Scientist: The target is the DNA repair protein Rad52, with this sequence: MGNKMTQINKKNMEIWEQLSKTNPKYTKPINKGWGTITTIDPMYQIKMMTNQFGPIGKGWSYHVNYHYTDKLIFAEVSIKYCLDAEWREFGPVCSVAPLGKNNGKLDDEAPKKAMTDALTKAFSHIGLCADVFLNEFDGNKYVIDDFDDQNSVKKTTGSTLNNNVANIKRRQNG

The starting design is a 64-residue minibinder: MEFFSGFDFDDPEDRRAFLREVRRHARRLGFYFNNLDGVDLSPEDMRMLRRIFERHYRRFLRRR

Co-folded model of the target and the binder:
Amino acid sequence: MGNKMTQINKKNMEIWEQLSKTNPKYTKPINKGWGTITTIDPMYQIKMMTNQFGPIGKGWSYHVNYHYTDKLIFAEVSIKYCLDAEWREFGPVCSVAPLGKNNGKLDDEAPKKAMTDALTKAFSHIGLCADVFLNEFDGNKYVIDDFDDQNSVKKTTGSTLNNNVANIKRRQNG
Amino acid sequence: MEFFSGFDFDDPEDRRAFLREVRRHARRLGFYFNNLDGVDLSPEDMRMLRRIFERHYRRFLRRR
């Protein structure tokens, strides 16, 4: 019983553990008023995917769909990759960004911001650089615990998806 | 497509309530926000947000 559970868990985590440890050389800290976040070089992420799955276009690829309104841009990213001689697909993962800057002018960087964020997040869902996102990265020792943990700790339900879905899915016009 | 049809986006209070609801669930569904603070979203913005968010939500439910 215990050995079977351990073998299943190890197999499920194999790709994750291969991708999840981030080389600090390819990160930068960015100071925010509330703490420090770690950014990850986009080309490093592409190199890691290529090392794991083979050349982009052959062993893996990604696709982006964009949507716009007057004030918003949405980027949806899907990733395809070959694992165990079978093609897999993950996504789409969506990131939404404002089209305008704080000064009211158009932000010509908004498409790049949305796409890069969606791509980075999609990679993280399959395990790439996951230590940064799980606060397990060695260079991330100044996590904002001092800033907000004492007074703003929300209870994390971390629980069922259905808590608020039931309220949203009440009998409606659909 | 009908999961969030109880919100009237011509009502600013309903726009705020919908945005709070979306933010509560978004990360589990692979839906992420860049800073939208100070952006006064119109009903059109909200309708697109609902449409795309509901697609992610339905995809998540089908995987169950």
């Amino acid at each position: 019983m215990g050995n079977k559970m351990t073998q299943i868990n190890k197999k499920n985590m194999e790709i994750w553990e291969q991708l999840s440890k981030t080389n600090p050389k390819y990160t930068k800290p960015i100071n925010k008023g509330w703490g420090t976040i770690t950014t990850i070089d986009p080309m490093y992420q592409i190199k890691m995917m290529t090392n794991q799955f083979g050349p982009i276009g052959k062993g893996w690829s990604y696709h982006v769909n964009y949507h716009y309104t007057d004030k918003l841009i949405f980027a949806e990213v899907s990733i395809k990759y070959c694992l165990d001689a079978e093609w897999r697909e993950f996504g789409p993962v969506c990131s939404v960004a404002p089209l305008g800057k704080n000064n009211g002018k158009l932000d010509d960087e908004a498409p790049k911001k949305a796409m890069t964020d969606a791509l980075t997040k999609a990679f993280s869902h399959i395990g790439l650089c996951a230590d940064v996102f799980l606060n397990e990265f060695d260079g991330n020792k100044y996590v904002i615990d001092d800033f907000d943990d004492q007074n703003s700790v929300k209870k994390t339900t971390g629980s069922t998806l259905n808590n608020n879905v039931a309220n949203i899915k009440r009998r409606q016009n659909g | 497509m009908e999961f969030f049809s109880g919100f009237d986006f011509d009502d600013p209070e309903d726009r705020r309530a919908f945005l709070r609801e979306v933010r509560r669930h978004a990360r589990r569904l692979g839906f992420y926000f860049n800073n939208l603070d100070g952006v006064d979203l119109s009903p059109e913005d909200m309708r697109m947000l609902r449409r795309i968010f509901e697609r992610h939500y339905r995809r998540f439910l089908r995987r169950r």

Where do the two meet?

Colleague: Mostly along the target's strands, at His67, Leu72, Phe74, Glu76 and Val93 to Pro98, with the loop from Thr69 to Lys71 and the helical Lys121 and His125 nearby. The binder's strand, Phe31 to Asn34, pairs with the target's backbone at Cys94 and Val96. A loop then leads into the binder's second helix, which lies across the target's Phe74. All the structures and outcomes here are computed, and none has been tested by experiment.

Scientist: Does changing the binder's Phe33 to Leu reduce its affinity for the target?

Colleague: Yes, predicted affinity decreases, so the starting design remains the incumbent. Either side chain rests against the target's Val96, but with Leu the binder shifts. Its Asn34 loses hydrogen bonds to the target's Ser95 and Val96 backbone, and new packing on Val96 and Ala97 apparently fails to compensate.

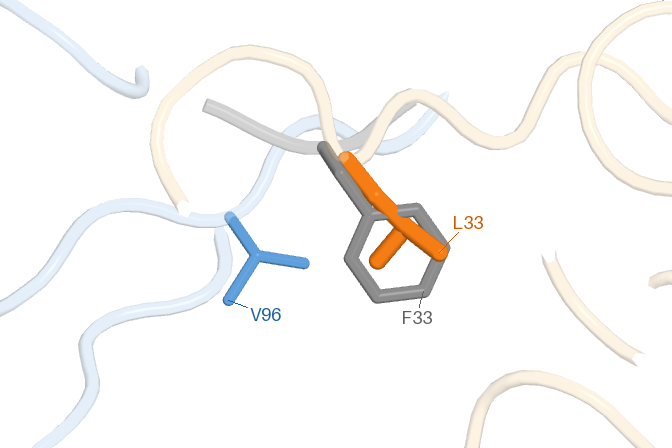
Phe33 to Leu beside the target's Val96, with the old side chain gray, the new one orange and target residues blue. These views use one predicted model apiece and draw its polar contacts as dashes; the text goes by what most predictions agree on, which may be fewer bonds.

Scientist: How would binding shift if the binder took on Leu29 to Met?

Colleague: It would probably not shift, and the incumbent stays. Neither side chain makes steady contact with the target from this spot in the first helix.

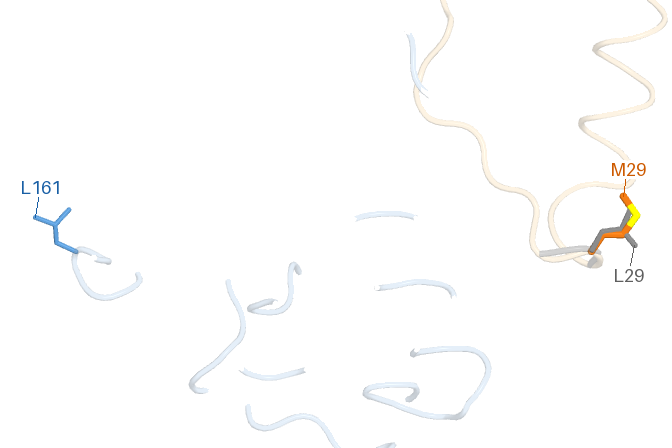
Leu29 to Met, shown with the target's Leu161.

Scientist: What is the expected outcome of Phe3 to Leu?

Colleague: Probably unchanged binding, so it is not kept. Position 3 is in the binder's opening loop and has no lasting target contact either way. The binder's Phe31 picks up packing on the target's Val96, without evident benefit.

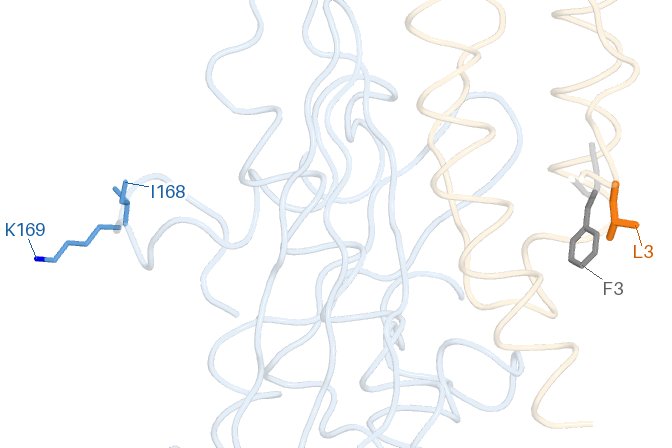
Phe3 to Leu, shown with the target's Ile168 and Lys169.

Scientist: Where does the Arg28 to Gln design stand relative to the incumbent?

Colleague: About level in predicted binding, so Arg stays. The replacement removes a positive charge from the first helix, but neither residue engages the target consistently. The binder's Leu36 comes off the target's Leu72 at no apparent cost.

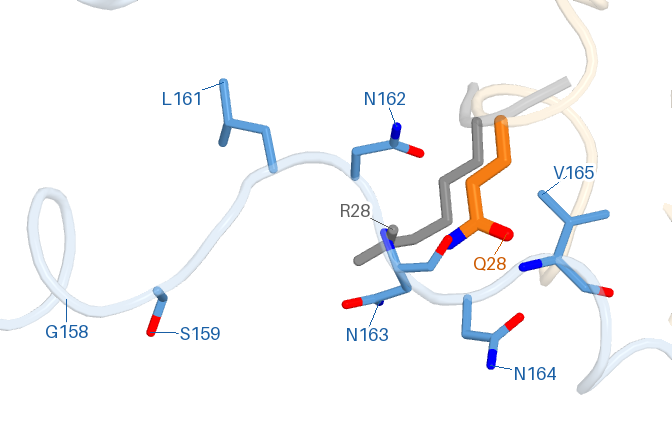
Arg28 to Gln, shown with target residues from Gly158 to Val165.

Scientist: Does Phe60 to Leu make the binder less effective?

Colleague: No, it is predicted to be about equally effective, and the incumbent holds. Position 60 is late in the second helix, without steady target contact before or after. The binder's Asn34 loses its hydrogen bond to the target's Ser95, while its Phe31 and Leu36 gain packing on Val96.

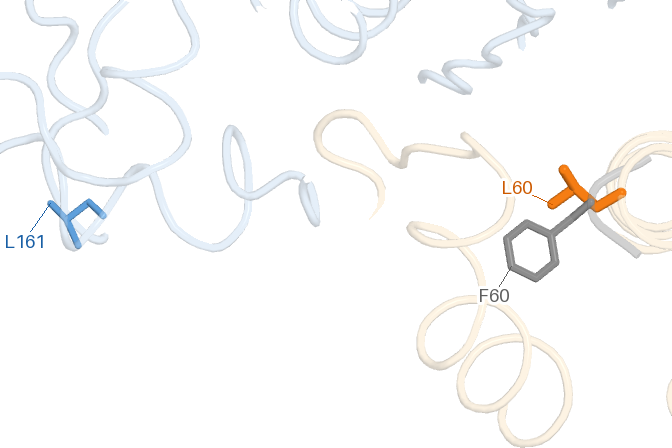
Phe60 to Leu, shown with the target's Leu161.

Scientist: Do Phe4 to Gly, Leu29 to Phe, Phe33 to Asn and Glu44 to Gly together reduce affinity?

Colleague: Yes, predicted affinity falls sharply, and the design is dropped. The polar Asn33 only grazes the target's Ser95 and Val96, where Phe lay against the valine. The binder moves, and its Arg55 loses a hydrogen bond to the target's His67. Gly44 removes a negative charge near the target's Asp70, but glycine may also loosen the second helix. Positions 4 and 29 remain out of steady contact. No single replacement can be blamed.

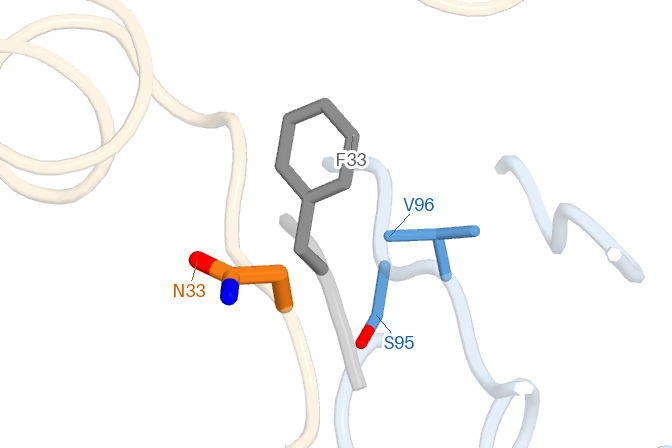
Phe33 to Asn beside the target's Ser95 and Val96.

Scientist: How would binding shift with Tyr32 to Asp, Leu36 to Val, Arg59 to Ser and Phe60 to Tyr?

Colleague: It would likely weaken, so none is kept. The binder's Tyr32 packs against the target's Val93, Ser95 and Lys121, hydrogen bonds to His125, and pairs through its backbone with Cys94 and Val96. Asp barely reaches Val96 and Lys121, and the pose changes. Val36 trades the target's Ala97 and Pro98 for Val96, Ser59 gives up Gly91 and Pro92, and Tyr60 adds no contact. I suspect the lost strand pairing, though it is not isolated.

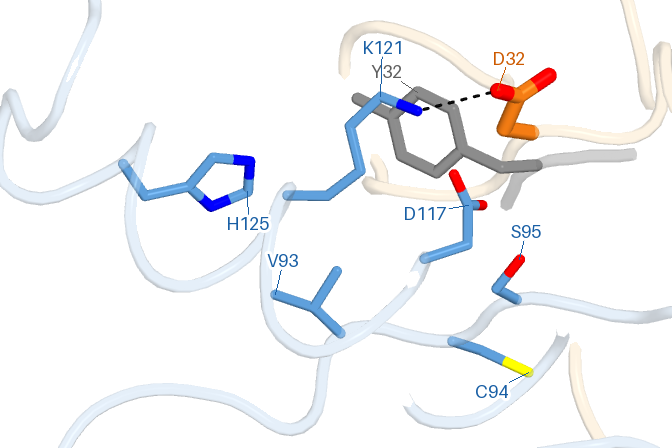
Tyr32 to Asp among the target's Val93, Cys94, Ser95, Asp117, Lys121 and His125.

Scientist: What should we expect from Arg24 to Ser, Phe31 to Met, Asp45 to Tyr and His56 to Asn?

Colleague: Probably greatly diminished binding, so the incumbent stays. No reliable bound arrangement emerges, leaving only the old contacts to reason from. Arg24 has no steady ones, but Phe31 covers the target's Phe74 and Cys94, Asp45 hydrogen bonds to Thr69 and the Lys71 backbone, and His56 bonds to Glu76 while lying on Pro92 to Cys94. Disturbing these separate footholds together may be too much.

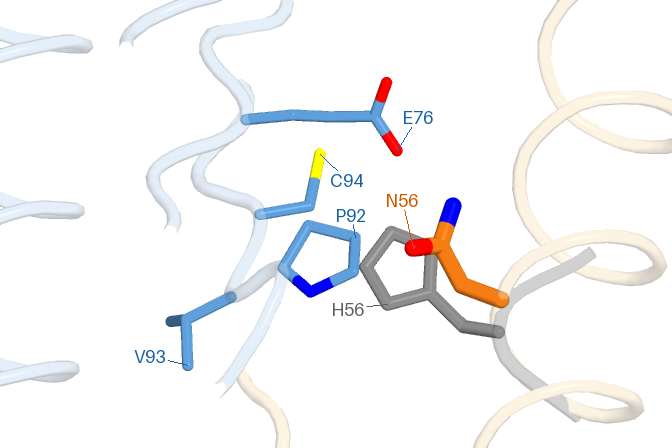
His56 to Asn, laid onto the earlier design's pose beside the target's Glu76, Pro92, Val93 and Cys94.

Scientist: Where does Glu2 to Pro leave the binder?

Colleague: Level with the incumbent in the predictions, so it is not adopted. Proline restricts the backbone, but this loop position has no steady target contact with either residue.

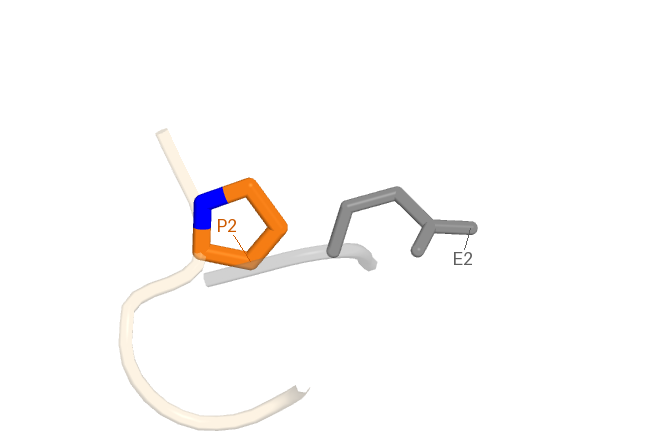
Glu2 to Pro, with the old binder laid onto the new pose and no target residue close enough to draw.

Scientist: Do Glu2 to Leu, Phe3 to Tyr, Phe31 to Trp and Tyr32 to Phe make it less effective?

Colleague: Yes, it is predicted to be less effective, and the design is set aside. Positions 2 and 3 still make no steady contact. The bulkier Trp31 leaves the target's Phe74 for Val96. Phe32 keeps the backbone pairing, but has no hydroxyl to bond with the target's His125 and no longer packs on Val93 or Lys121. The binder shifts, and its Gly30 loses a backbone bond to the target's Cys94. Either strand replacement could be responsible.

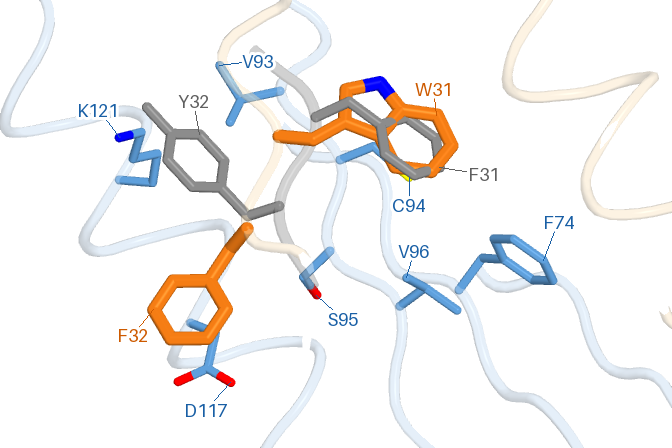
Tyr32 to Phe and Phe31 to Trp, with the target's Phe74, Val93 to Val96, Asp117 and Lys121.

Scientist: Does Arg64 to Ala reduce affinity?

Colleague: No, modelled affinity seems steady, and the incumbent is unchanged. This is the tip of the binder's tail, where neither residue holds on to the target.

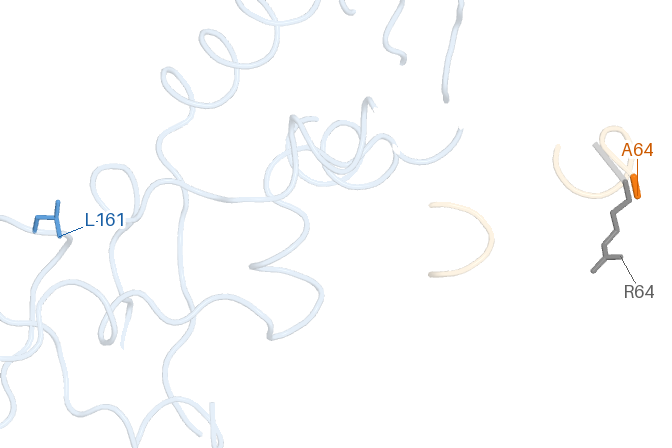
Arg64 to Ala, shown with the target's Leu161.

Scientist: How would binding shift with Glu2 to Ala, Phe3 to His, Asp45 to Asn and Leu49 to Glu?

Colleague: It is predicted to weaken drastically, so the design is discarded. No dependable pose appears. Positions 2 and 3 have no steady contacts to lose, which points toward the second helix. Glu49 would put a charge where Leu meets the target's nonpolar Phe74, and Asn45 removes the charge from a hydrogen bond partner of Thr69 and Lys71. Both explanations are inferences.

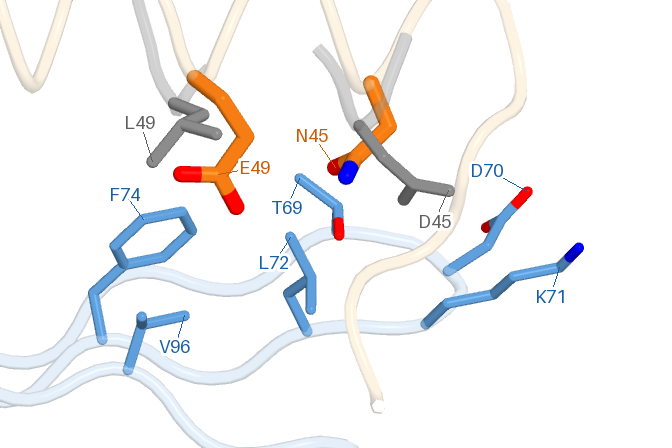
Asp45 to Asn and Leu49 to Glu, laid onto the earlier design's pose near the target's Thr69 to Leu72, Phe74 and Val96.

Scientist: What is the expected outcome of Glu21 to Val, Arg24 to Met, Leu29 to Tyr and Phe60 to Asp?

Colleague: Probably unchanged binding, so none carries forward. None of the old residues touches the target steadily. Of the new ones, only Met24 in the first helix does, at the target's Leu161. Neither that contact nor a shift in pose makes an evident difference.

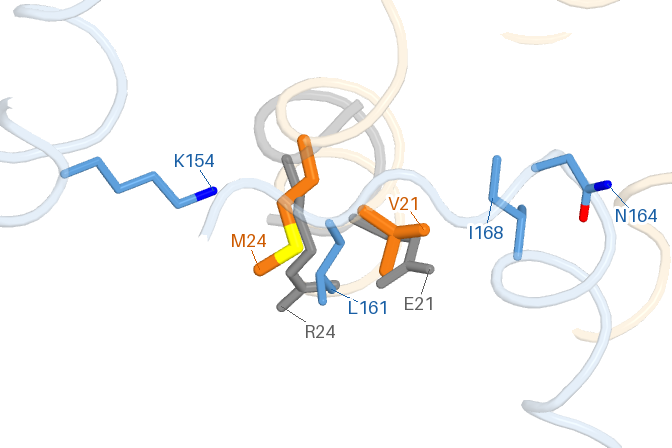
Arg24 to Met and Glu21 to Val, with the target's Lys154, Leu161, Asn164 and Ile168.

Scientist: Where does the Leu36 to Ile design stand?

Colleague: Ahead in predicted binding, and it becomes the incumbent. In the loop after the binder's strand, Leu packs against the target's Leu72, Ala97 and Pro98, while Ile keeps only Ala97 and Pro98. The binder's Phe31 gains the target's Val96 and its Asn34 loses the bond to Ser95, but both also happen with Phe60 to Leu, so the contacts do not explain the gain. Ile branches closer to the backbone and may suit this loop's shape.

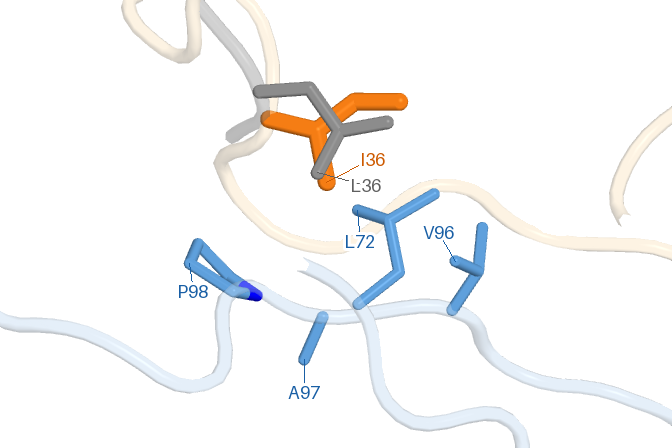
Leu36 to Ile beside the target's Leu72, Val96, Ala97 and Pro98.

Scientist: On that background, do Tyr32 to Ile, Asp37 to Leu, Leu49 to Phe and Ile52 to Met make the binder less effective?

Colleague: Yes, far less effective by prediction, so the Ile36 design stays. Ile32 keeps its backbone pairing but loses the target's His125 and Val93. Phe49 merely brushes the target's Phe74, where Leu sat firmly, perhaps because the ring fits poorly. Met52 retains the target's His67 and Phe74, and loop position 37 stays out of contact. The binder shifts, and its Phe33 and Asn34 lose contacts with Val96. The causes cannot be separated.

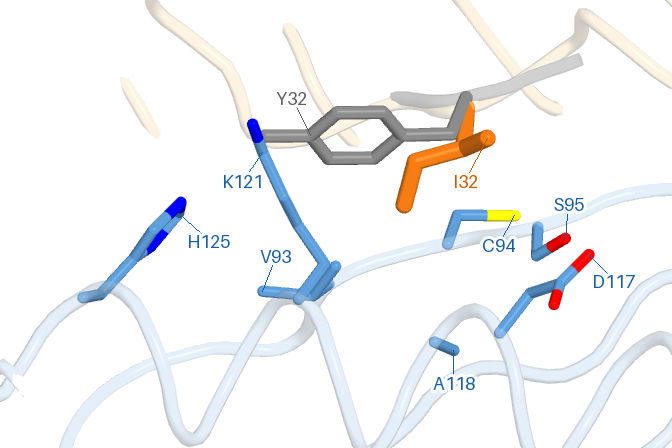
Tyr32 to Ile among the target's Val93 to Ser95, Asp117, Ala118, Lys121 and His125.

Scientist: Does Arg59 to Leu reduce affinity?

Colleague: No, predicted affinity holds steady, and Arg is retained. Both side chains lie against the target's Pro92 from the second helix, which suggests that this contact needs no charge.

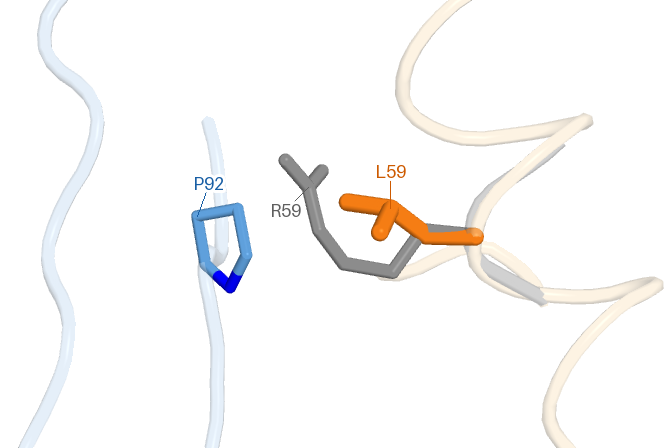
Arg59 to Leu beside the target's Pro92, with the old binder laid onto the new pose.

Scientist: How would binding shift with Glu2 to Ser, Phe31 to Ile, Phe33 to Leu and Arg64 to Gln?

Colleague: It would probably strengthen, and this design becomes the incumbent. Ile31 only skims the target's Cys94 and Val96, giving up Phe74, while Leu33 still packs on Val96. The binder's Asn34 gains hydrogen bonds to the target's Ser95, Asp117 and Val96 backbone, although some packing on Ala97 and His67 is lost. Positions 2 and 64 make no steady contact. Smaller neighbours may let Asn34 settle better, but no replacement earns the credit individually. Phe33 to Leu alone weakens the starting design's predicted binding, so context seems to matter.

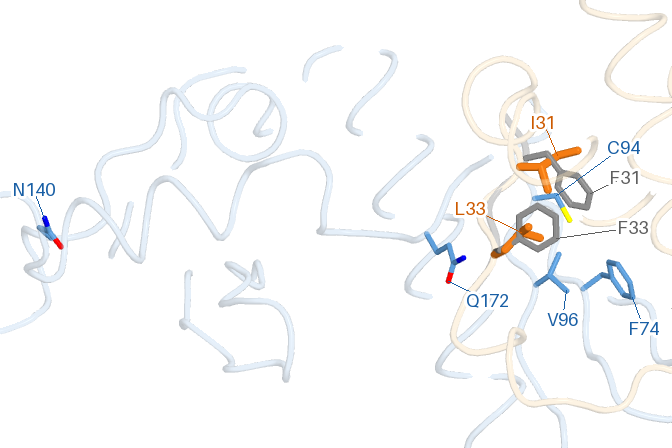
Phe31 to Ile and Phe33 to Leu, with the target's Phe74, Cys94, Val96, Asn140 and Gln172.

Scientist: What is the expected outcome of His56 to Phe?

Colleague: Probably unchanged binding, so His stays. Phe cannot hydrogen bond to the target's Glu76, but packs against it and still covers Pro92, Val93 and Cys94. The binder's Asn34 loses bonds to the target's Ser95 and Val96, while its Tyr32 and Ile36 gain packing. Those changes may offset each other.

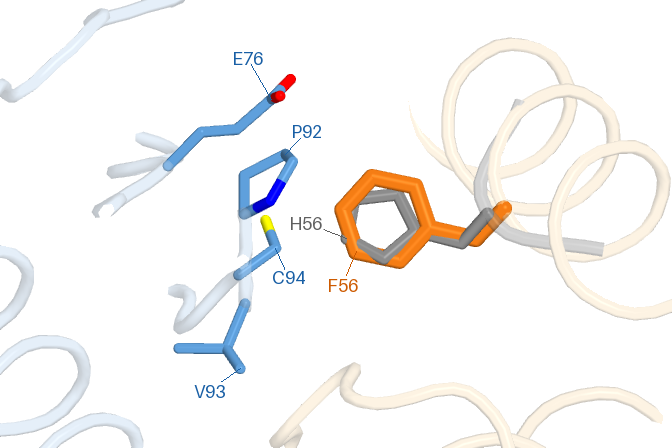
His56 to Phe beside the target's Glu76, Pro92, Val93 and Cys94.

Scientist: Where does a design with Asn35 to Val, Asp45 to Ser, Ile52 to Met and Arg55 to Val stand?

Colleague: Far behind the incumbent in predicted binding, so it is dropped. Val55 cannot form Arg's salt bridge with the target's Glu76. Ser45 bonds to the target's Thr69 and Asp70 but loses Lys71, as do the binder's Val39 and Asp40 in the shifted pose. Val35 barely reaches the target's Pro98, where Asn packed, while Met52 keeps its contacts and adds His67. Losing hold at both Lys71 and Glu76 is a plausible cause.

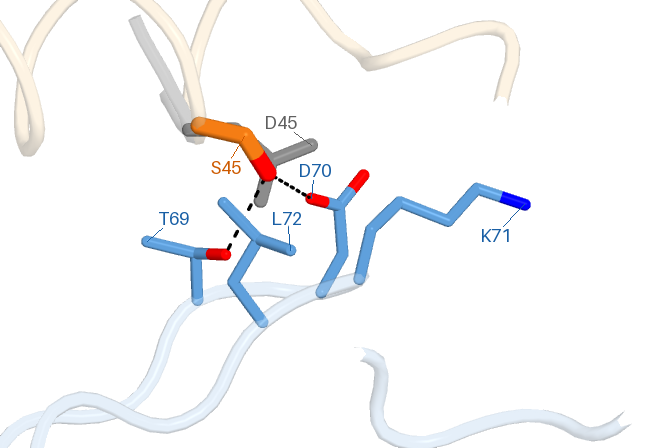
Asp45 to Ser beside the target's Thr69, Asp70, Lys71 and Leu72.

Scientist: Which design is best overall?

Colleague: The one carrying Leu36 to Ile, Glu2 to Ser, Phe31 to Ile, Phe33 to Leu and Arg64 to Gln. It has a confidently modelled interface and is predicted to bind better than the start: MSFFSGFDFDDPEDRRAFLREVRRHARRLGIYLNNIDGVDLSPEDMRMLRRIFERHYRRFLRRQ

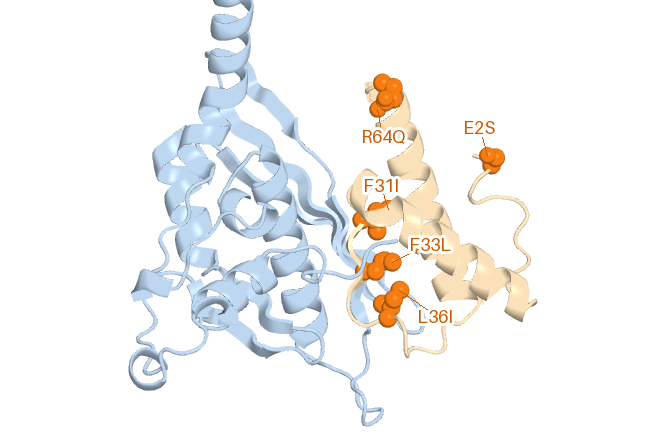
The final complex, with the target pale blue, the binder pale orange and the side chains that differ from the start as orange spheres.

Scientist: So what does this target want from a binder?

Colleague: The predictions favor a strand paired with the target's Cys94 and Val96. On the binder, that goes with Tyr32 reaching the target's His125, a hydrophobic residue at 33 against Val96, and Asn34 offering hydrogen bonds. Ile is preferred to Leu at 36, and Ile31 with Leu33 is supported only as part of its combination.

In the second helix, they favor Asp45 at the target's Thr69 to Lys71 loop, aliphatic Met48, Leu49 and Ile52 over Phe74, and Arg55 beside Glu76. Either His or Phe serves at 56, and Arg or Leu at 59. The binder's ends and the positions tried in its first helix seem tolerant, with little to gain.

They argue against replacing Tyr32, Asp45, Leu49 or Ile52, or putting a polar residue at 33. Every such design is predicted to bind less well, though each also carries other replacements, so those cautions remain inferences.